# Editing a minibinder against a Caenorhabditis LIM protein

A phenylalanine in a loop of the target offered a binder both an aromatic ring to lean on and a backbone open to hydrogen bonding. The target was a LIM zinc-binding domain-containing protein from Caenorhabditis, and its partner was an 80-residue minibinder.

Target sequence: MSIELINCGGCKKRITEDEVTKDQVVSLLNRIWHKDHISCVYCKLTISDGRFFKSSVDPMRPSCYACHIQTTHPACVGCSLPVIERGLVAFDRLFHIDCFRCAICNRTIPQRKGFYERDLMLYDDVCYMMYIKDAPNPPMRSPMSNN

Starting binder sequence: NQNDDPQRAKKPGTKEWKEVLIMLAKKALLKVLAKGGTSEVLKKAKTEKEIEKELKKLSDAELFRILNEARDKYGIDYQN

In silico complex, binder last:
Amino acid sequence: MSIELINCGGCKKRITEDEVTKDQVVSLLNRIWHKDHISCVYCKLTISDGRFFKSSVDPMRPSCYACHIQTTHPACVGCSLPVIERGLVAFDRLFHIDCFRCAICNRTIPQRKGFYERDLMLYDDVCYMMYIKDAPNPPMRSPMSNN
Amino acid sequence: NQNDDPQRAKKPGTKEWKEVLIMLAKKALLKVLAKGGTSEVLKKAKTEKEIEKELKKLSDAELFRILNEARDKYGIDYQN
């Protein structure tokens, strides 16, 4: 499909001067669009508030916030949702601060406290010593911030 | 870290909207010129800088007409 300078990037119909004067169109990504026809390149849903992101897959189509976050931020191992702000990295895995939890007691393990890892499971010091320890322990680890 | 601040679509009447229209019209007229065509702007200006200077004087309606005429008369579909 040919994309014309004055055709809507979404519906491909010609944009009229009347639509411009009636505030029914906007520009983004060096194209002109009917306001209601700006769709996300990933999920295809309409971006109705005019707030968009450039996408890596098509420089002529925008991304919505949700898809931008999902495609540009790594996922938390604990909940599978993207880590947007500060997270914790331990044994090459990324966690939300609130998802960095002891596998036994399910309480968060604060960054300033160390953790133990066994078979890809996280433990705080108390639970590890009470329920997991079976030999001389490795040193307790500290997670790193991802920023 | 990734920039999670969205860009905003630009409405008619803003400086940014006008800059996009001028850029689109300039590219269309350069293609018209390459095809040996003419227009009111191309009677006065032949270089990219001269064309841009003339386009900056025009209203949105005049810029929109230039884009439509380039398409209708010369078959120019331009996207950046």

Every structure, gain, loss and tie described here was computed, not measured.

At the start, the binder's N-terminal loop ran past target His73 and His68, paired with the backbone of that phenylalanine, Phe52, and continued to target Gly50 and Ser27. Binder helix 1 covered the target strands around Val26 and Ile32, while helix 4 lay near target Ile6 and Arg14. Each design was made from the current lead and compared with it, and an edit was carried forward only if it improved the prediction.

## Design 1: p.Trp17Ser

With p.Trp17Ser, the binder was predicted to hold the target far less avidly. In helix 1, the tryptophan had rested on target Val25, Val26, Ser27 and Ile32. The serine variant could not be placed reliably, probably because such a small polar side chain could not cover this largely hydrophobic surface.

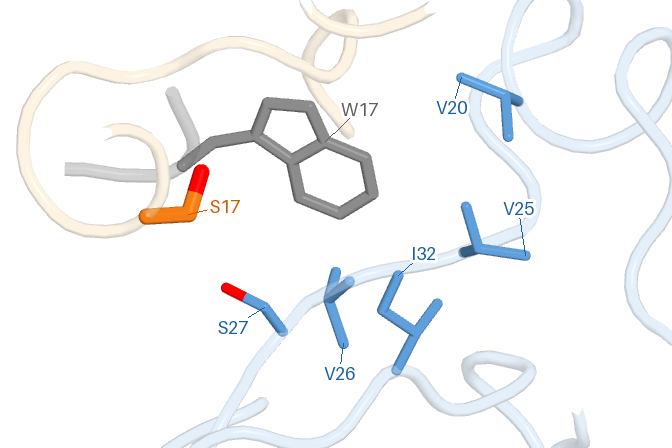
The p.Trp17Ser variant laid onto the earlier pose, with the old side chain gray, the new one orange, and target Val20, Val25, Val26, Ser27 and Ile32 blue. In every panel, a dashed line is a polar contact in that particular model; the text counts only contacts that most of the models share.

## Design 2: p.Lys10Val

For predicted binding, p.Lys10Val was beneficial, and this design became the current lead. The loop residue kept its backbone hydrogen bond with target Ser27, and valine also nestled against that serine. Beta-branched residues favor an extended backbone, which may have steadied the pairing.

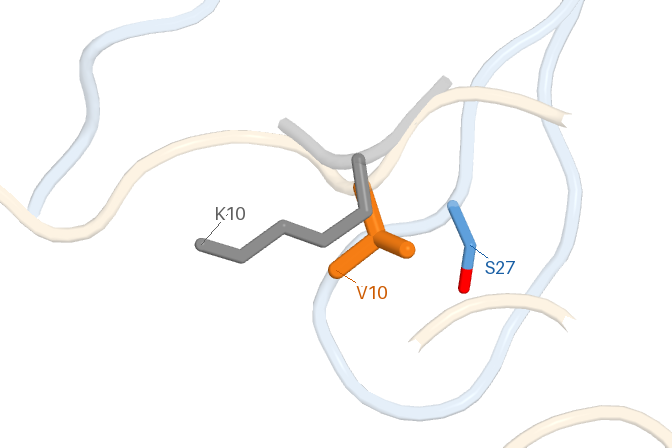
The p.Lys10Val edit beside target Ser27.

## Design 3: p.Gln7Leu

In the p.Gln7Leu mutant, modelled binding was diminished. Glutamine in this loop had paired with the backbone of target Phe52 and touched Phe52 and Lys54. Leucine kept all this and reached target Leu28, Leu29 and Phe53, but binder Asp4 lost contact with target Ile69. The added hydrophobic contact may have come at the expense of the loop's fit.

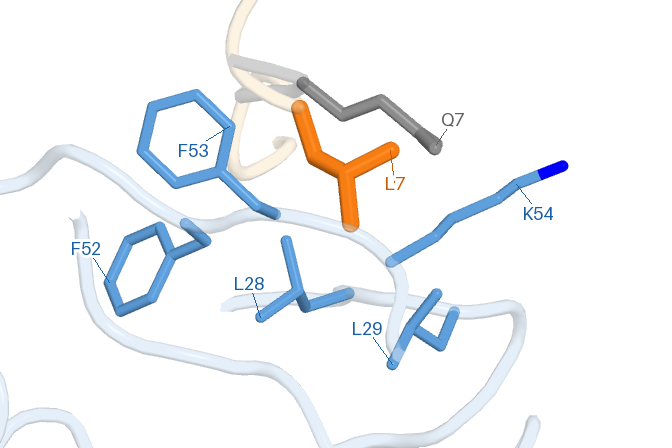
The p.Gln7Leu edit among target Leu28, Leu29, Phe52, Phe53 and Lys54.

## Design 4: p.Gln79Met

The p.Gln79Met edit had no appreciable effect on computed binding. In the C-terminal loop, glutamine's hydrogen bond to the backbone of target Asn7 gave way to methionine lying against target Asn7 and Arg31, apparently an even trade.

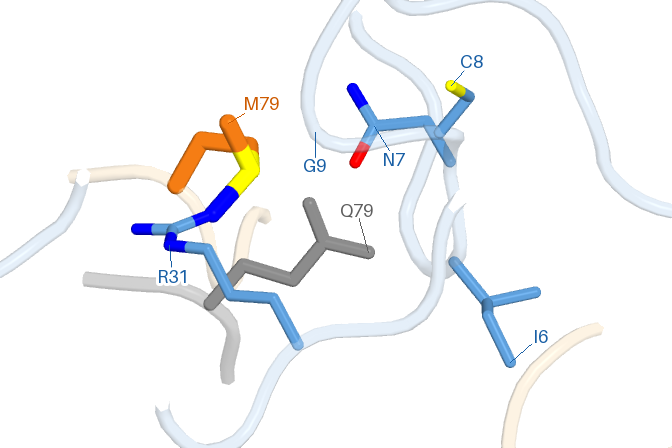
The p.Gln79Met edit near target Asn7, Cys8 and Arg31.

## Design 5: p.Ala9Leu

The p.Ala9Leu variant's predicted affinity sank below that of the current lead. Alanine in the N-terminal loop had fitted against target Val26 and Gly50, with a backbone hydrogen bond to Gly50. Leucine met target Leu28 and Phe52 instead and lost the bond, suggesting that its bulk displaced the backbone.

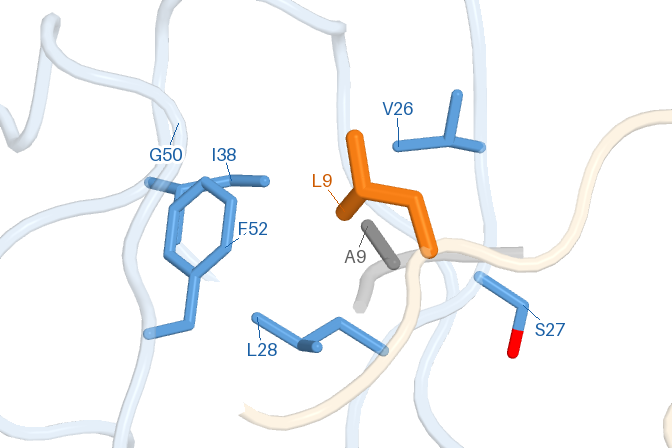
The p.Ala9Leu edit with target Val26, Leu28, Gly50 and Phe52.

## Design 6: p.Asp4Asn

With p.Asp4Asn, the binder was expected to bind less avidly. Like aspartate, asparagine at this loop position hydrogen-bonded to target His68 and His73 and touched Ile69, so the contacts did not explain the drop. A charged carboxylate may simply have partnered the histidines better than a neutral amide.

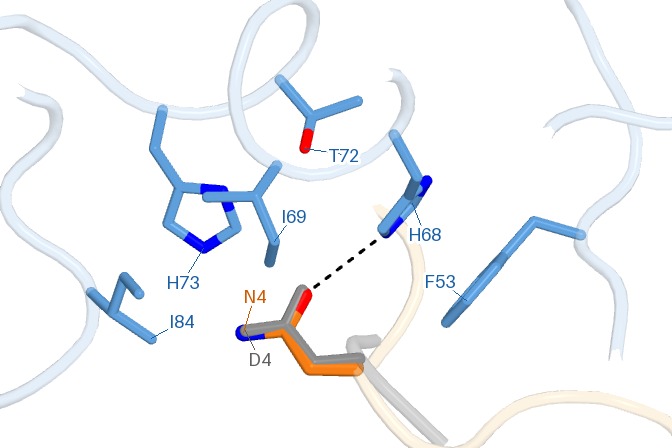
The p.Asp4Asn edit facing target His68, Ile69 and His73.

## Design 7: p.Gln7Tyr

For modelled binding, p.Gln7Tyr was harmful. Tyrosine retained glutamine's contacts and added a hydrogen bond to target Lys54. However, binder Ala9 lost its backbone bond to target Gly50, and binder Asp4 left target Ile69, so disruption along the loop seemed to outweigh the local gain.

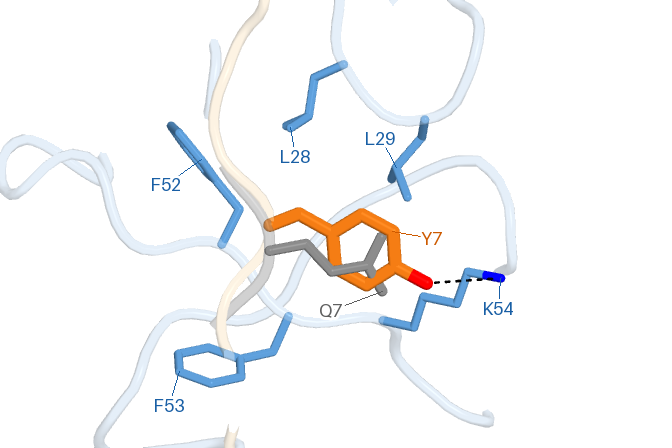
The p.Gln7Tyr edit beside target Phe52 and Lys54.

## Design 8: p.Ala9Lys

In the p.Ala9Lys mutant, predicted binding was greatly diminished. Lysine still touched target Val26 and reached Phe52, but gave up alanine's bond to Gly50. Binder Gln2 also came away from target Thr72 and His73. Placing a charge among nonpolar neighbors probably compounded the problem of size.

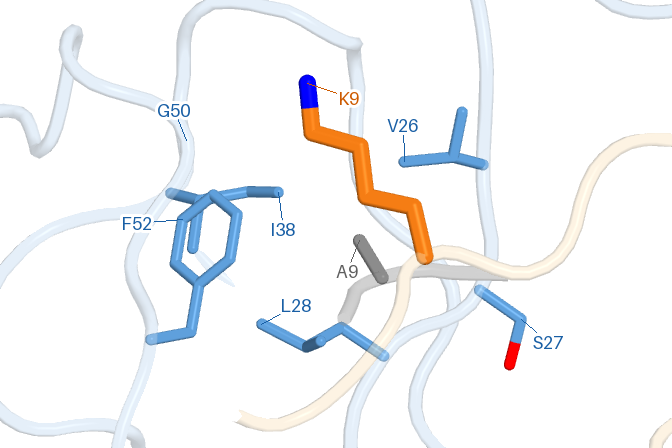
The p.Ala9Lys edit with target Val26, Gly50 and Phe52.

## Design 9: p.Lys11Arg

The p.Lys11Arg edit was computed to be about neutral. The loop lysine had only grazed target Val26, whereas arginine formed a salt bridge with target Asp23. It also approached the positive target Lys35, so attraction and repulsion may have cancelled.

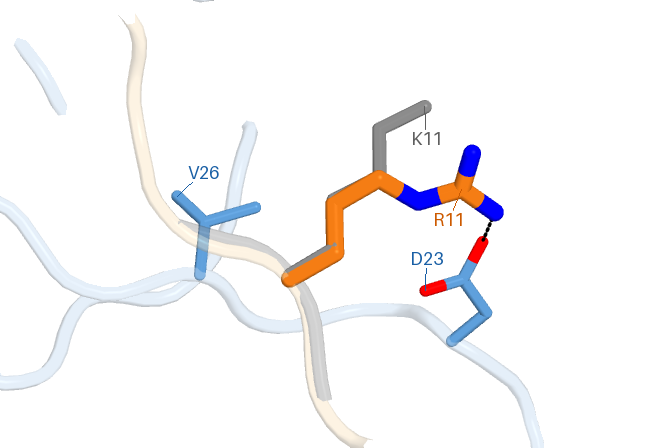
The p.Lys11Arg edit near target Asp23 and Val26.

## Design 10: p.Arg71Trp

The p.Arg71Trp variant's predicted affinity stayed roughly level with the current lead's. In helix 4, arginine had lain against target Asn7 and the like-charged Arg14. Tryptophan removed the charge conflict and touched only Arg14, but its large ring may have fitted too awkwardly to yield a gain.

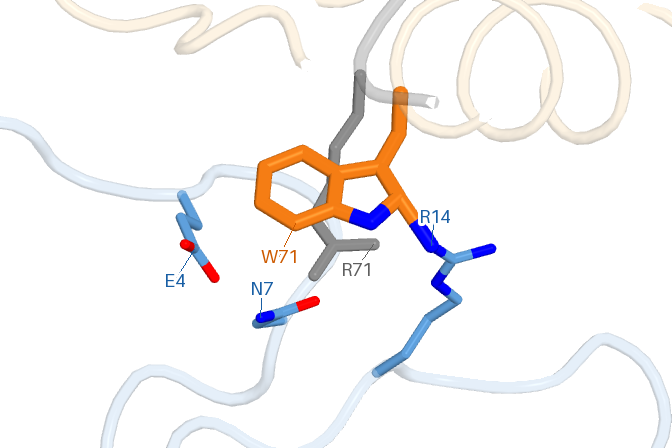
The p.Arg71Trp edit with target Glu4, Asn7 and Arg14.

## Design 11: p.Ala9Glu

With p.Ala9Glu, the binder was predicted to bind far less avidly. Glutamate contacted target Val26, Ile38 and Phe52, and alanine's bond to target Gly50 vanished again. Nonpolar, positive and negative replacements had all broken it, pointing to size as the shared cause.

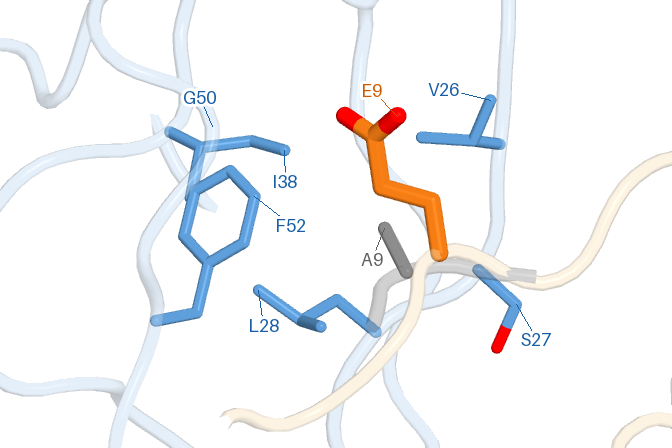
The p.Ala9Glu edit among target Val26, Ile38, Gly50 and Phe52.

## Design 12: p.Pro6Val

For computed binding, p.Pro6Val was very harmful. Proline had sat against target Arg51 and Phe53, while valine kept only Phe53, and binder Gln2 withdrew from target Thr72 and His73. Proline's ring restricts the backbone and likely helped to hold the loop in shape.

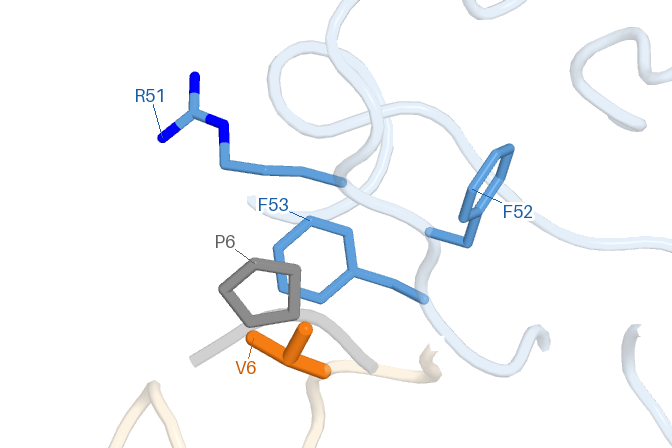
The p.Pro6Val edit beside target Arg51, Phe52 and Phe53.

## Design 13: p.Asn68Met

In the p.Asn68Met mutant, modelled binding was essentially preserved. This helix 4 asparagine had hydrogen-bonded to the backbone of target Glu4, Leu5 and Ile6, and methionine retained only its packing against Leu5. New bonds from binder Tyr78 and Gln79 to the backbone of target Asn7 and Cys8 may have compensated.

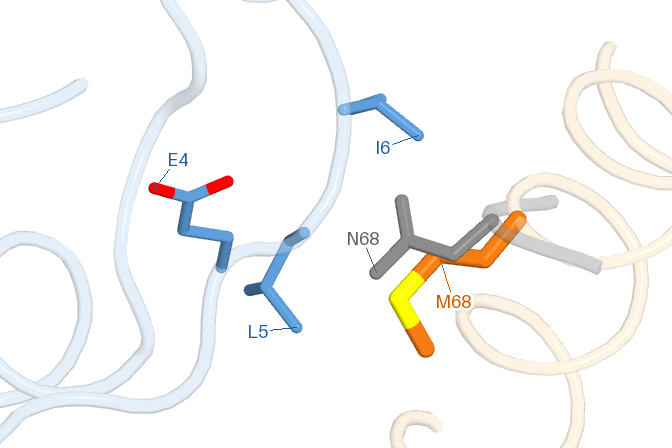
The p.Asn68Met edit alongside target Glu4, Leu5 and Ile6.

## Design 14: p.Asp4Gln

The p.Asp4Gln edit was strongly unfavorable for predicted binding. Glutamine abandoned aspartate's hydrogen bonds to target His68 and His73, instead touching target Phe53, Lys54 and His68 and bonding to the Lys54 backbone. Asparagine had removed only the charge, so the extra length plausibly explained this steeper fall.

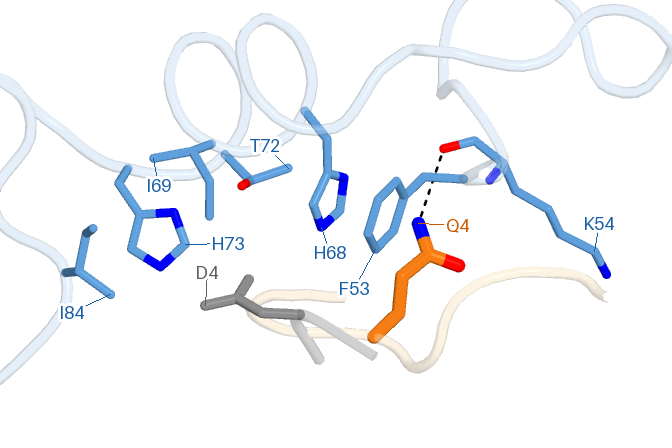
The p.Asp4Gln edit with target Phe53, Lys54, His68 and His73.

## Design 15: p.Gln7Ser

The p.Gln7Ser variant's expected affinity fell far below the current lead's. Serine kept the pairing with target Phe52 but did not reach Lys54. Binder Ala9 also lost its bond to target Gly50, and binder Asp4 its contact with target Ile69, as though the shorter side chain left the loop poorly supported.

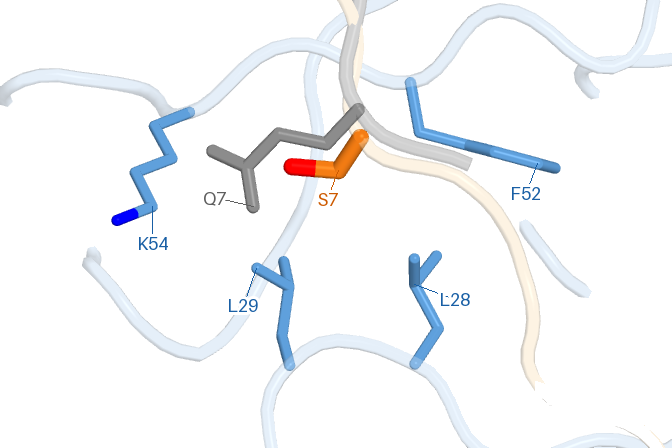
The p.Gln7Ser edit near target Phe52 and Lys54.

## Design 16: p.Gln7Val

With p.Gln7Val, the binder was modelled as binding less avidly. Valine, like leucine, added target Leu28, Leu29 and Phe53 to glutamine's contacts, but binder Pro6 slipped off target Arg51. Every replacement of Gln7, including this one, separated binder Asp4 from target Ile69, suggesting that glutamine best positioned the surrounding loop.

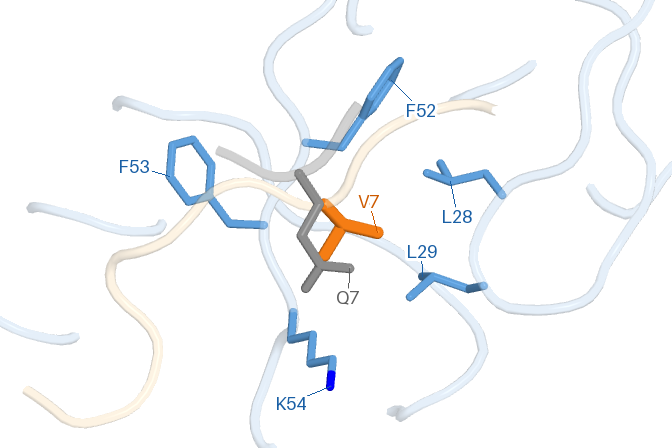
The p.Gln7Val edit among target Leu28, Leu29, Phe52, Phe53 and Lys54.

## Design 17: p.Arg71Val

For predicted binding, p.Arg71Val was beneficial, and it joined p.Lys10Val in the current lead. Valine let go of target Asn7 but stayed against target Arg14 without repelling it. Since tryptophan had also removed the charge and gained nothing, valine's compact shape probably mattered too.

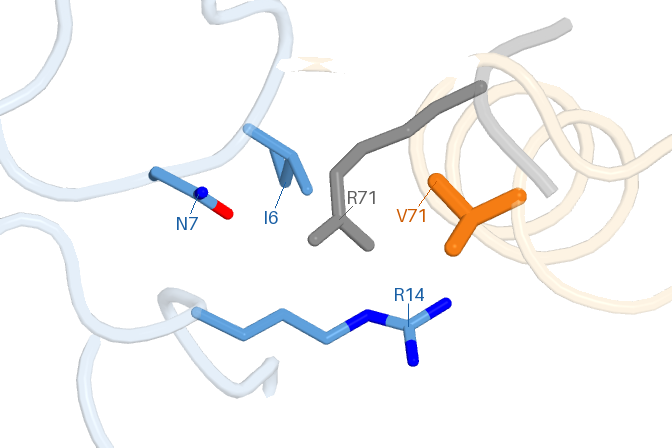
The p.Arg71Val edit with target Ile6, Asn7 and Arg14.

## Design 18: p.Asp4Gln on the new lead

When p.Asp4Gln was made in the lead carrying Val71, computed binding was greatly diminished. Glutamine merely touched target His68, losing the hydrogen bonds to His68 and His73, and binder Ala9 detached from target Gly50. The preference for aspartate thus held in both backgrounds.

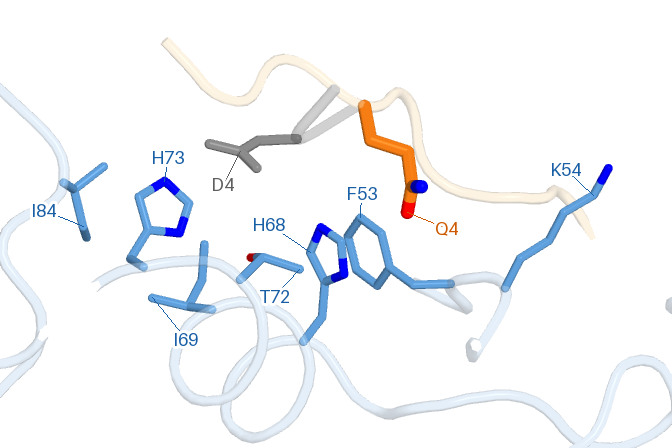
The p.Asp4Gln edit facing target His68, Ile69 and His73.

## Design 19: p.Tyr78Glu

The p.Tyr78Glu edit was favorable for modelled binding and was kept. In the C-terminal loop, tyrosine had leaned on target Glu4 and Ile6, whereas glutamate touched only Glu4, bringing negative charges together. Binder Gln7 regained contact with target Lys54, but the local contacts did not account for the improvement.

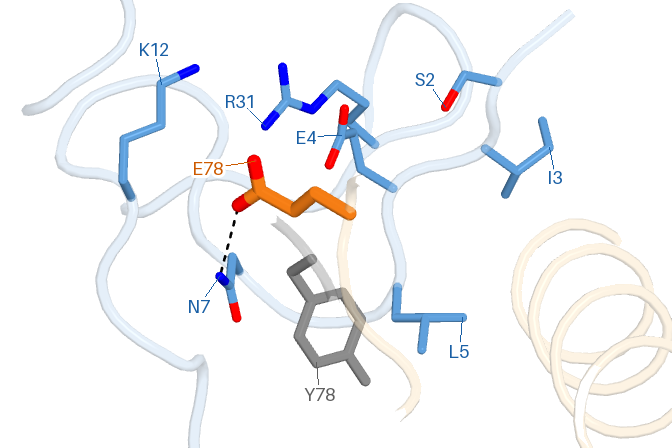
The p.Tyr78Glu edit near target Glu4, Lys12 and Arg31.

## The final design: p.Lys10Val/p.Arg71Val/p.Tyr78Glu

The best design overall combined p.Lys10Val/p.Arg71Val/p.Tyr78Glu. It ranked far above the start in the predictions, and its interface was modelled with confidence.

Final binder sequence: NQNDDPQRAVKPGTKEWKEVLIMLAKKALLKVLAKGGTSEVLKKAKTEKEIEKELKKLSDAELFRILNEAVDKYGIDEQN

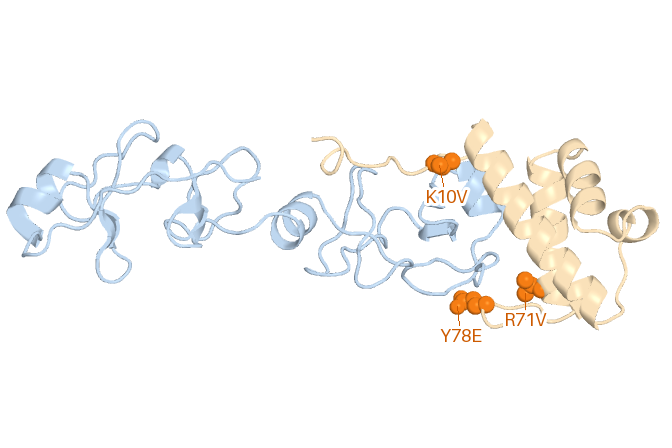
The whole final complex, with the target pale blue, the binder pale orange, and side chains that differ from the start as orange spheres.

## What this target wanted from a binder

The predictions favored a closely fitted N-terminal loop. Binder position 4 called for aspartate's short carboxylate at target His68 and His73, position 6 for proline against target Arg51 and Phe53, and position 7 for glutamine along target Phe52 and Lys54. A small alanine at position 9 preserved backbone pairing with target Gly50, and valine at position 10 suited target Ser27.

On the helices, the predictions favored the broad aromatic ring of binder Trp17 over target Val26, Ser27 and Ile32, and a compact, uncharged valine at position 71 beside target Arg14. Binder Phe64 and Leu67 against target Ile6, and the salt bridge from binder Asp72 to target Arg14, were also part of the final interface but went untested. Glutamate was preferred to tyrosine at binder position 78 for no evident reason, while positions 11, 68 and 79 each tolerated the replacement tried.

The changes to avoid, by these predictions, were shrinking binder Trp17, enlarging Ala9, neutralizing Asp4, and replacing Pro6 or Gln7. Extra side-chain contacts at positions 7 and 9 did not pay when the rest of the loop lost its fit.